Tuning a minibinder against a Roadblock/LAMTOR2 domain protein

The target is a Roadblock/LAMTOR2 domain-containing protein from Comamonadaceae.

Target sequence: MGVSSLAVGDIHALAAFDGIQGCSLVVSESGLVIQAAGEFPDVEYLSEAAVEFWRVYTRQHEYFEALGKLNLIMMAFQKGWLAVTWCASDPTLLLVAVARSQSVDWPGWLRRARMSAPPERPEATN

Starting binder sequence: DKFLLIKLEPKKDSVKAHIRFKDGSKVKDLDVEIENVELVKRHVRRVLSGSRKLGVKEKDGRVSYLVEYKGRIWLIILNGFDINQ

Co-folded model of the target and the binder:
């Protein structure tokens, strides 16, 4: 199955968090948006730029090894917040969220983002 | 390391994208089918308009752009995919 189906239902759930304006699933290396949800206009424009920060980290990761893997880039702007995090289902994909509210449940959002991958095909159990 | 390939092919209601890049010492490939074709077209148009052209080749409905964009070399192959429609 292609990568494009990995987070369709999950991207909408991530975008449904209170205060979130939009979410996108982005190829980290190119900035190409493969899925998007919510009402943020021109989300692909912002998403392309957002993942550049993750690529900067990737090039510089040795400087930060004592802190472990990067979990989240959070940027506070005058009119909103931008979050970038890794996608558990595919390390070449990043999730981007845009919010206009400072009251977003970011810990809950992150937990949901870590669960956005489809589970392995259920074995013959329950 | 600084090289990125993106090949785009039209489908009936989507675009198929093949993306190749280097992750450390390994070459990785990602194949995706993207339903929101307009998002892809806008992204490609922005990359091409904001880039320094190093080469362009066109043959049999296939257009290849070799560009420098945001400090990386991109090879963009449009295989029957019209980004201006």
């Amino acid at each position: 199955m292609g990568v494009s189906s990995l987070a369709v239902g999950d991207i909408h759930a991530l975008a449904a968090f209170d205060g979130i304006q939009g979410c996108s699933l982005v190829v980290s290396e190119s900035g190409l948006v493969i899925q998007a949800a919510g009402e943020f206009p021109d989300v692909e424009y912002l998403s392309e730029a957002a993942v550049e920060f993750w690529r900067v980290y990737t090039r510089q990761h040795e400087y930060f090894e004592a802190l472990g893997k990067l979990n989240l880039i959070m940027m506070a702007f005058q009119k909103g917040w931008l979050a970038v995090t890794w996608c558990a289902s595919d390390p070449t994909l990043l999730l981007v969220a845009v919010a206009r509210s400072q009251s977003v449940d970011w810990p809950g959002w992150l937990r949901r983002a870590r669960m956005s991958a489809p589970p392995e095909r259920p074995e013959a159990t329950n | 390391d600084k090289f990125l390939l993106i090949k785009l092919e039209p489908k009936k209601d989507s675009v198929k994208a093949h993306i190749r890049f280097k992750d450390g010492s390994k070459v990785k490939d990602l194949d995706v089918e993207i339903e929101n074709v307009e998002l892809v077209k806008r992204h490609v148009r922005r990359v091409l308009s904001g880039s320094r052209k190093l080469g362009v080749k066109e043959k049999d409905g296939r257009v290849s752009y070799l560009v420098e964009y945001k400090g990386r070399i991109w090879l963009i192959i449009l295989n029957g995919f019209d980004i201006n429609q």

All structures and outcomes here are computed predictions, untested by experiment.

The first mutant combines F21H, K22Y, H43R and W74Y. In the starting binder, F21 rests against target E29 and T92, K22 has no steady contact, and W74 lies on target S30. H43, in the binder's helix, hydrogen-bonds to the backbone of target S30 and sits against G31 and L32. The mutant scores far below the starting design, which remains the current lead. It has no reliable bound position, so there are no new contacts to read. Disturbing several contacts around one target loop may be too much, but no single mutation can be blamed.

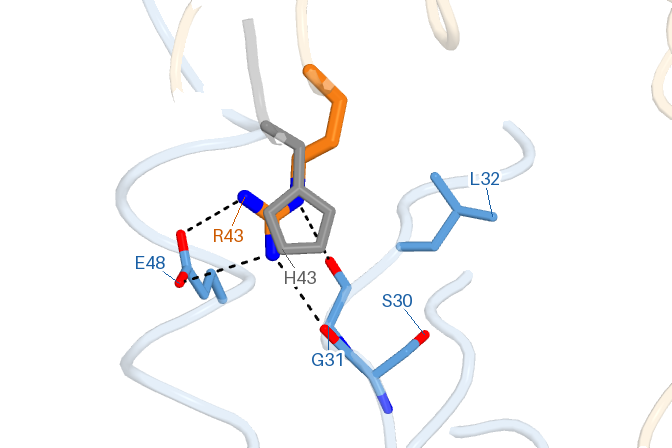
H43R beside target S30, G31, L32 and E48, with the old side chain gray, the new one orange and the target's residues blue. Only one of the repeated predictions is pictured each time, with dashes for its possible hydrogen bonds; some don't hold up in repeat predictions, and the text doesn't count them.

K70E reverses the charge of a binder loop residue that only grazes target E48 and E52. The calculation disfavors it. E70 forms a salt bridge with target R55 but also sits near the like-charged E52. Although binder H43 gains a hydrogen bond to target E48, Y69 loses its hold on that residue, and R46 loses a hydrogen bond to the backbone of target E44. An extra negative charge probably suits this acidic patch poorly.

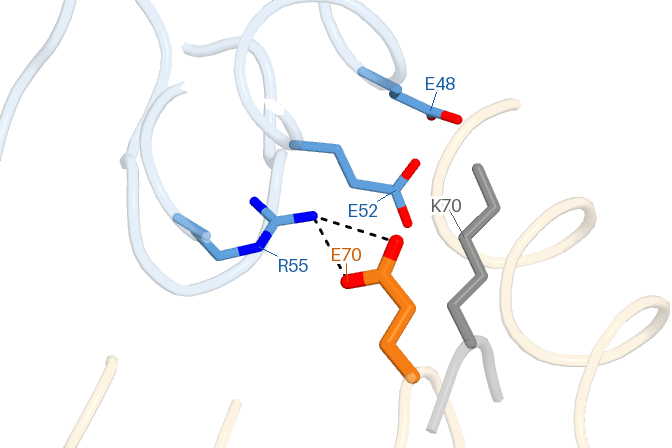
K70E with target E48, E52 and R55.

Y69N shortens a binder strand residue whose tyrosine lies against target E48 and hydrogen-bonds to it. This mutant scores above the starting design and becomes the current lead. N69 has no steady contact, neighboring K70 settles against target E52, and binder R46 gives up its backbone hydrogen bond to target E44. The lysine's new position may help, but the contacts do not clearly explain the gain.

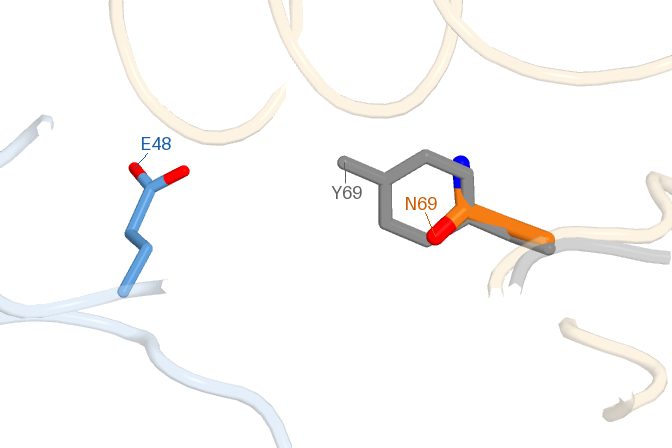
Y69N with target E48.

R46L puts a hydrophobic side chain in the binder's helix, where arginine lies against target Y45 and forms a salt bridge with E48. The calculation strongly disfavors the change and finds no dependable arrangement for the complex. Leucine could offer a nonpolar surface to the tyrosine, but it likely lacks the reach and charge needed beside the glutamate.

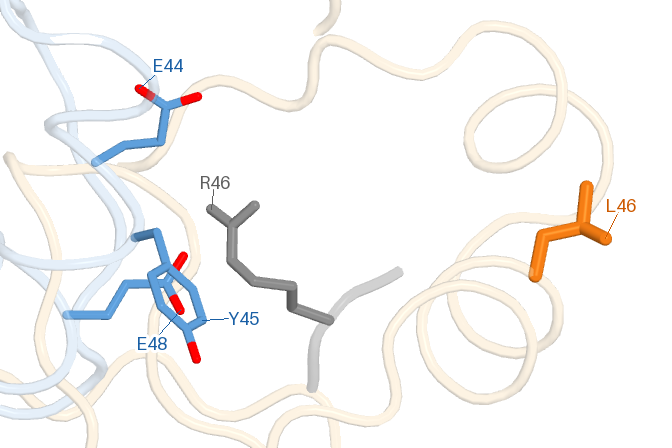
R46L, overlaid on the current lead's pose, with target E44, Y45 and E48.

R46S replaces the same arginine, the partner of target Y45 and E48, with a small polar residue. It scores far below the current lead. S46 makes no steady contact, and binder H43 no longer lies against target E48. Polarity alone seems insufficient when the side chain cannot span the gap.

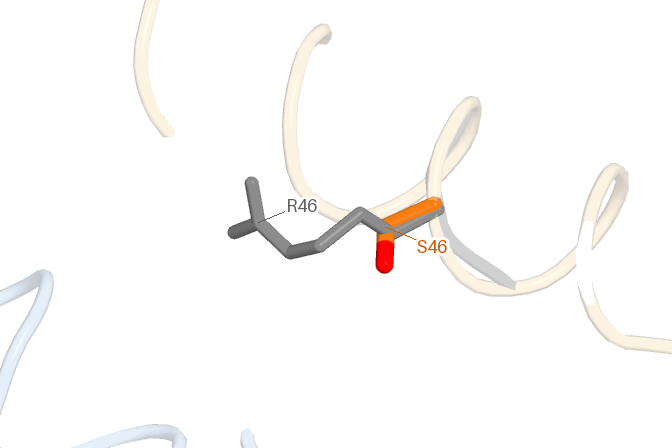
R46S, with the earlier binder overlaid on the mutant's pose and no target residue near enough to draw.

The next mutant pairs D31N with R72K. Binder D31 only brushes target V3. R72 forms a salt bridge with target E29, hydrogen-bonds to its backbone and rests against the like-charged R55. The result is about level with the current lead, and neither mutation is kept. N31 grazes target G2, V3 and S4, while K72 preserves the bonds to E29 and stays near R55. Binder K70 adds a backbone hydrogen bond to target R55. Lysine apparently does much the same job as arginine at position 72.

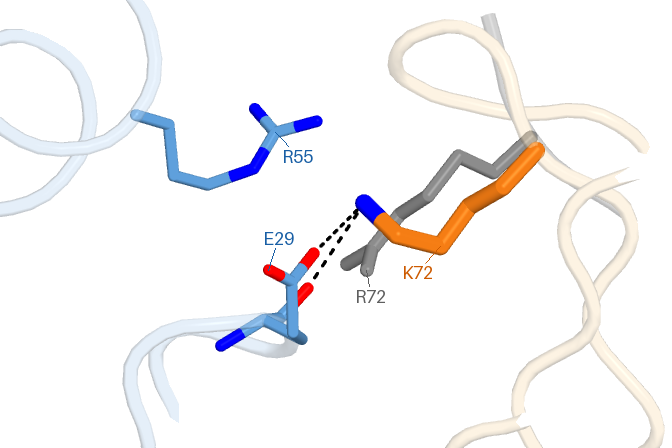
R72K, with the earlier binder overlaid on the mutant's pose, beside target E29 and R55.

I6Q, L30M, R42I and R46W come together. Binder I6 skims target S30, L30 sits on target V27, R42 pairs with target E44, and R46 holds target Y45 and E48. The combination is heavily disfavored, and its placement on the target is uncertain. Removing both arginines from an acidic surface is a plausible cause, consistent with the single mutations at 46, though the others may contribute.

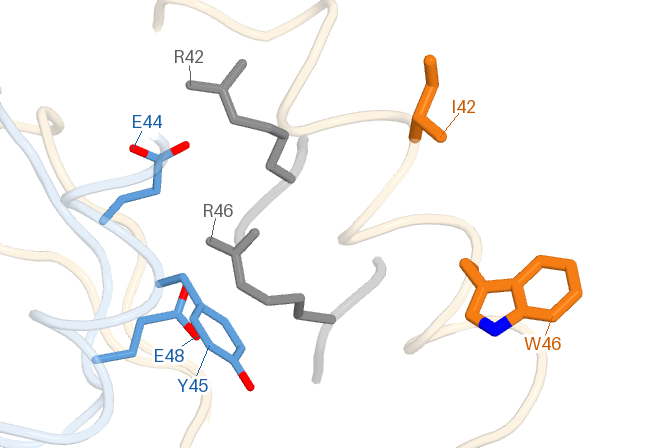
R46W and R42I, overlaid on the current lead's pose, with target E44, Y45 and E48.

H43Y enlarges a binder ring that hydrogen-bonds to target E48 and the S30 backbone while resting against G31, L32 and E48. The calculation favors this mutant, making it the current lead. Y43 keeps the backbone hydrogen bond and those packing partners, and now lies against S30 too. The hydrogen bond to E48 goes, as does the contact between binder V40 and target L32. The larger ring probably covers the target loop better, while its hydroxyl can still serve as a hydrogen-bond donor.

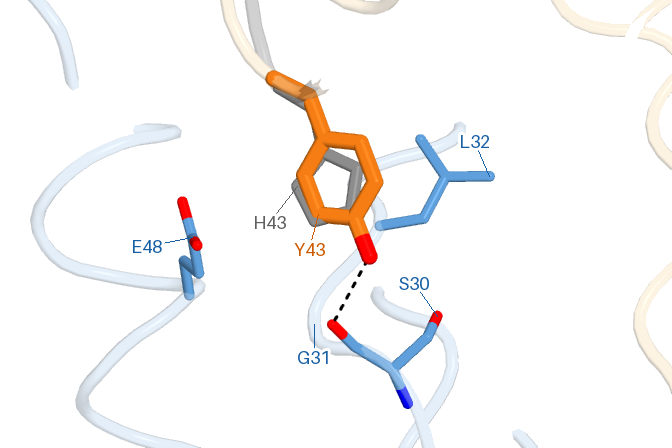
H43Y with target S30, G31, L32 and E48.

W74F shrinks a binder aromatic residue that now has only glancing contact with target S30. The calculation registers little difference, and the current lead stands. F74 touches S30 just as lightly, suggesting that tryptophan's extra bulk does little here.

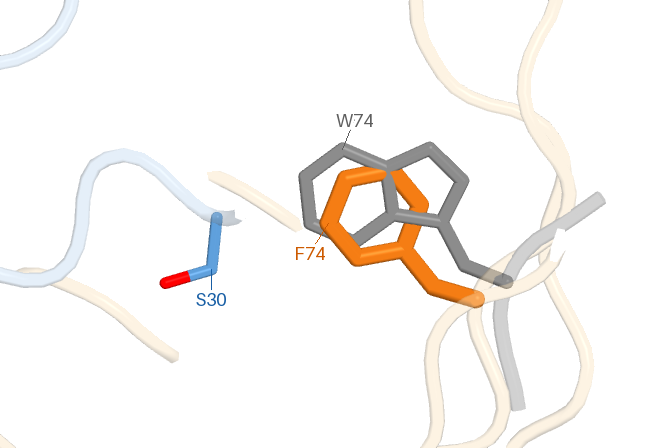
W74F with target S30.

L39W places a large ring in the binder's helix, where leucine leans on target E44. It scores about the same as the current lead and is not carried forward. Yet W39 spreads over target V33, Q35, A36 and E44, and hydrogen-bonds to E44. There is evidently room here, but a broader contact need not give a better prediction.

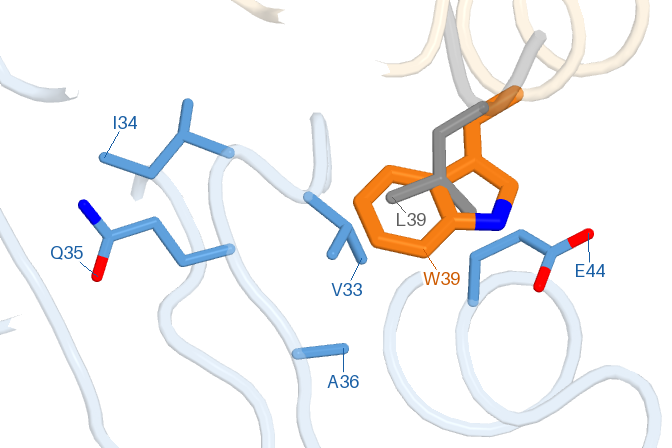
L39W with target V33, I34, Q35, A36 and E44.

L30Y and R46Y replace the binder's leucine on target V27 and its arginine on target Y45 and E48. This pair falls far below the current lead, with no trustworthy bound structure. Tyrosine at 46 cannot form the salt bridge, which may be explanation enough. Crowding at 30 is possible but is not tested separately.

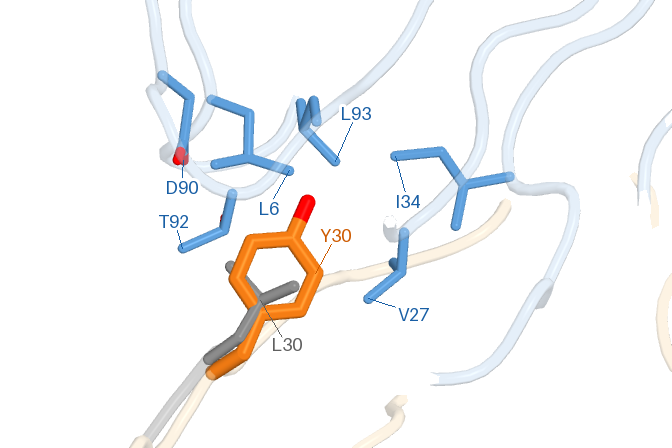
L30Y with target L6, V27, I34, D90, T92 and L93.

I34L is combined with R46H. Binder I34, on a strand, nestles against target L32 and I34, while R46 again starts out on target Y45 and E48. The mutant is strongly disfavored. L34 keeps the same partners, and H46 touches Y45 but offers E48 a hydrogen bond in place of the salt bridge. Binder R42 and K70 gain salt bridges to target D42 and E48, respectively, and binder Y43 stops packing against target S30. The shorter, mostly neutral histidine is the likelier culprit, although I34L cannot be cleared.

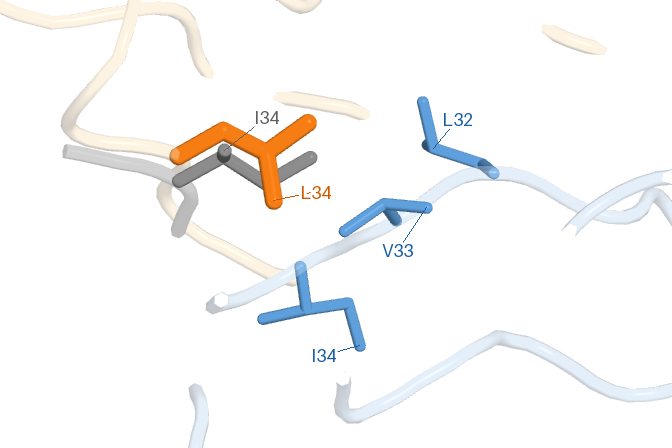
I34L with target L32, V33 and I34.

R46K keeps the positive charge on the binder residue facing target Y45 and E48. It scores below the current lead, though by less than the other mutants at this position. K46 retains both the packing and the salt bridge, so the contacts alone do not explain the drop. Arginine's flat, broad tip may fit between the ring and the carboxylate better than lysine's amine does.

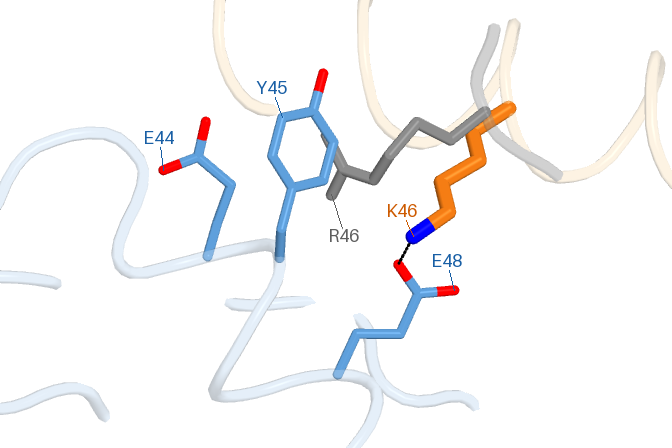
R46K with target E44, Y45 and E48.

E33V and R42K alter a binder glutamate that touches target M1 and the arginine paired with target E44. The outcome is essentially a tie, and both are set aside. V33 just reaches target I34, and K42 only brushes target D42 and E44. The salt bridge at 42 thus looks more dispensable than the one at 46, unless E33V masks a cost.

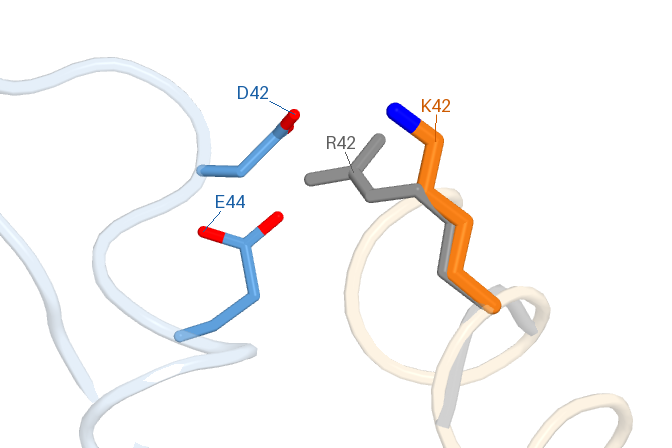
R42K with target D42 and E44.

L8F and V44A change a strand residue and a helix residue of the binder, neither in steady contact with the target. Together they are favored and become the current lead. F8 reaches target L32, while A44 still has no steady partner. Binder F21, I34 and R72 lose their packing against target T92, L32 and R55, respectively. A ring covering the hydrophobic leucine is a reasonable explanation, but V44A could also help by changing the binder's own packing.

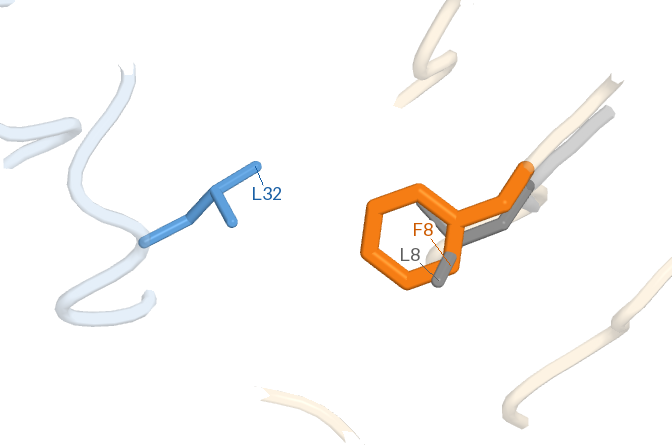
L8F with target L32.

Another mutant carries L4I, K53I, N69Y and W74F. Binder L4 rests on target S30 and W74 grazes it, while K53 and N69 have no steady contact. It scores above the current lead and replaces it. I4 and F74 both pack against S30, and I53 stays out of steady contact. The restored Y69 again lies against target E48 and hydrogen-bonds to it, binder K70 gains a salt bridge to E48, and binder Y43 moves off it. Closer packing and charge pairing may both help, but the credit cannot be divided. Removing Y69 was favored earlier, and W74F alone was neutral, so their value may depend on the surrounding sequence.

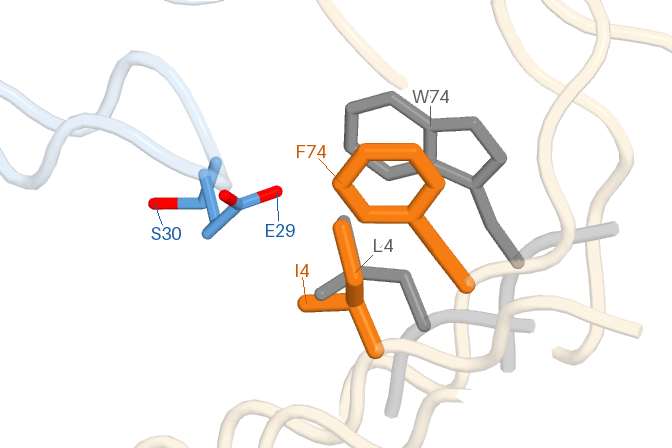
L4I and W74F with target E29 and S30.

This mutant is the best design overall, scoring far above the start with a confidently predicted interface. It carries L4I, L8F, H43Y, V44A, K53I and W74F, with position 69 back to tyrosine.

Final binder sequence: DKFILIKFEPKKDSVKAHIRFKDGSKVKDLDVEIENVELVKRYARRVLSGSRILGVKEKDGRVSYLVEYKGRIFLIILNGFDINQ

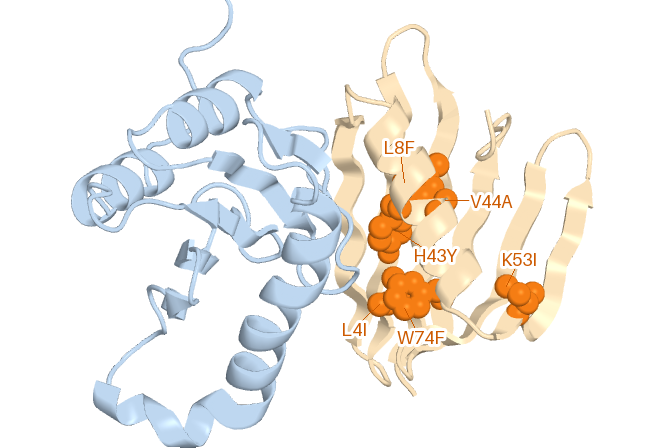
The whole final complex, with the target pale blue, the binder pale orange and side chains that differ from the start as orange spheres.

Against this target, the predictions most clearly favor arginine at binder position 46, lying on target Y45 and pairing with E48. Every mutant replacing it scores lower, even with lysine. They also favor tyrosine over histidine at binder 43, covering target G31 and L32 and hydrogen-bonding to the S30 backbone.

The best predicted design surrounds these with hydrophobic side chains: binder I19 and L30 on target V27, V32 and I34 on target I34, F8 and I34 on target L32, I4 and F74 on target S30, and F21 against target E29. Few of these are tested individually. Positive charges meet the target's glutamates, with binder R42 at E44, K70 at E48 and E52, and R72 at E29. Binder positions 39, 42, 69, 72 and 74 appear to allow some variation. The predictions argue against an acidic residue at binder 70 and, above all, against a short or uncharged one at 46.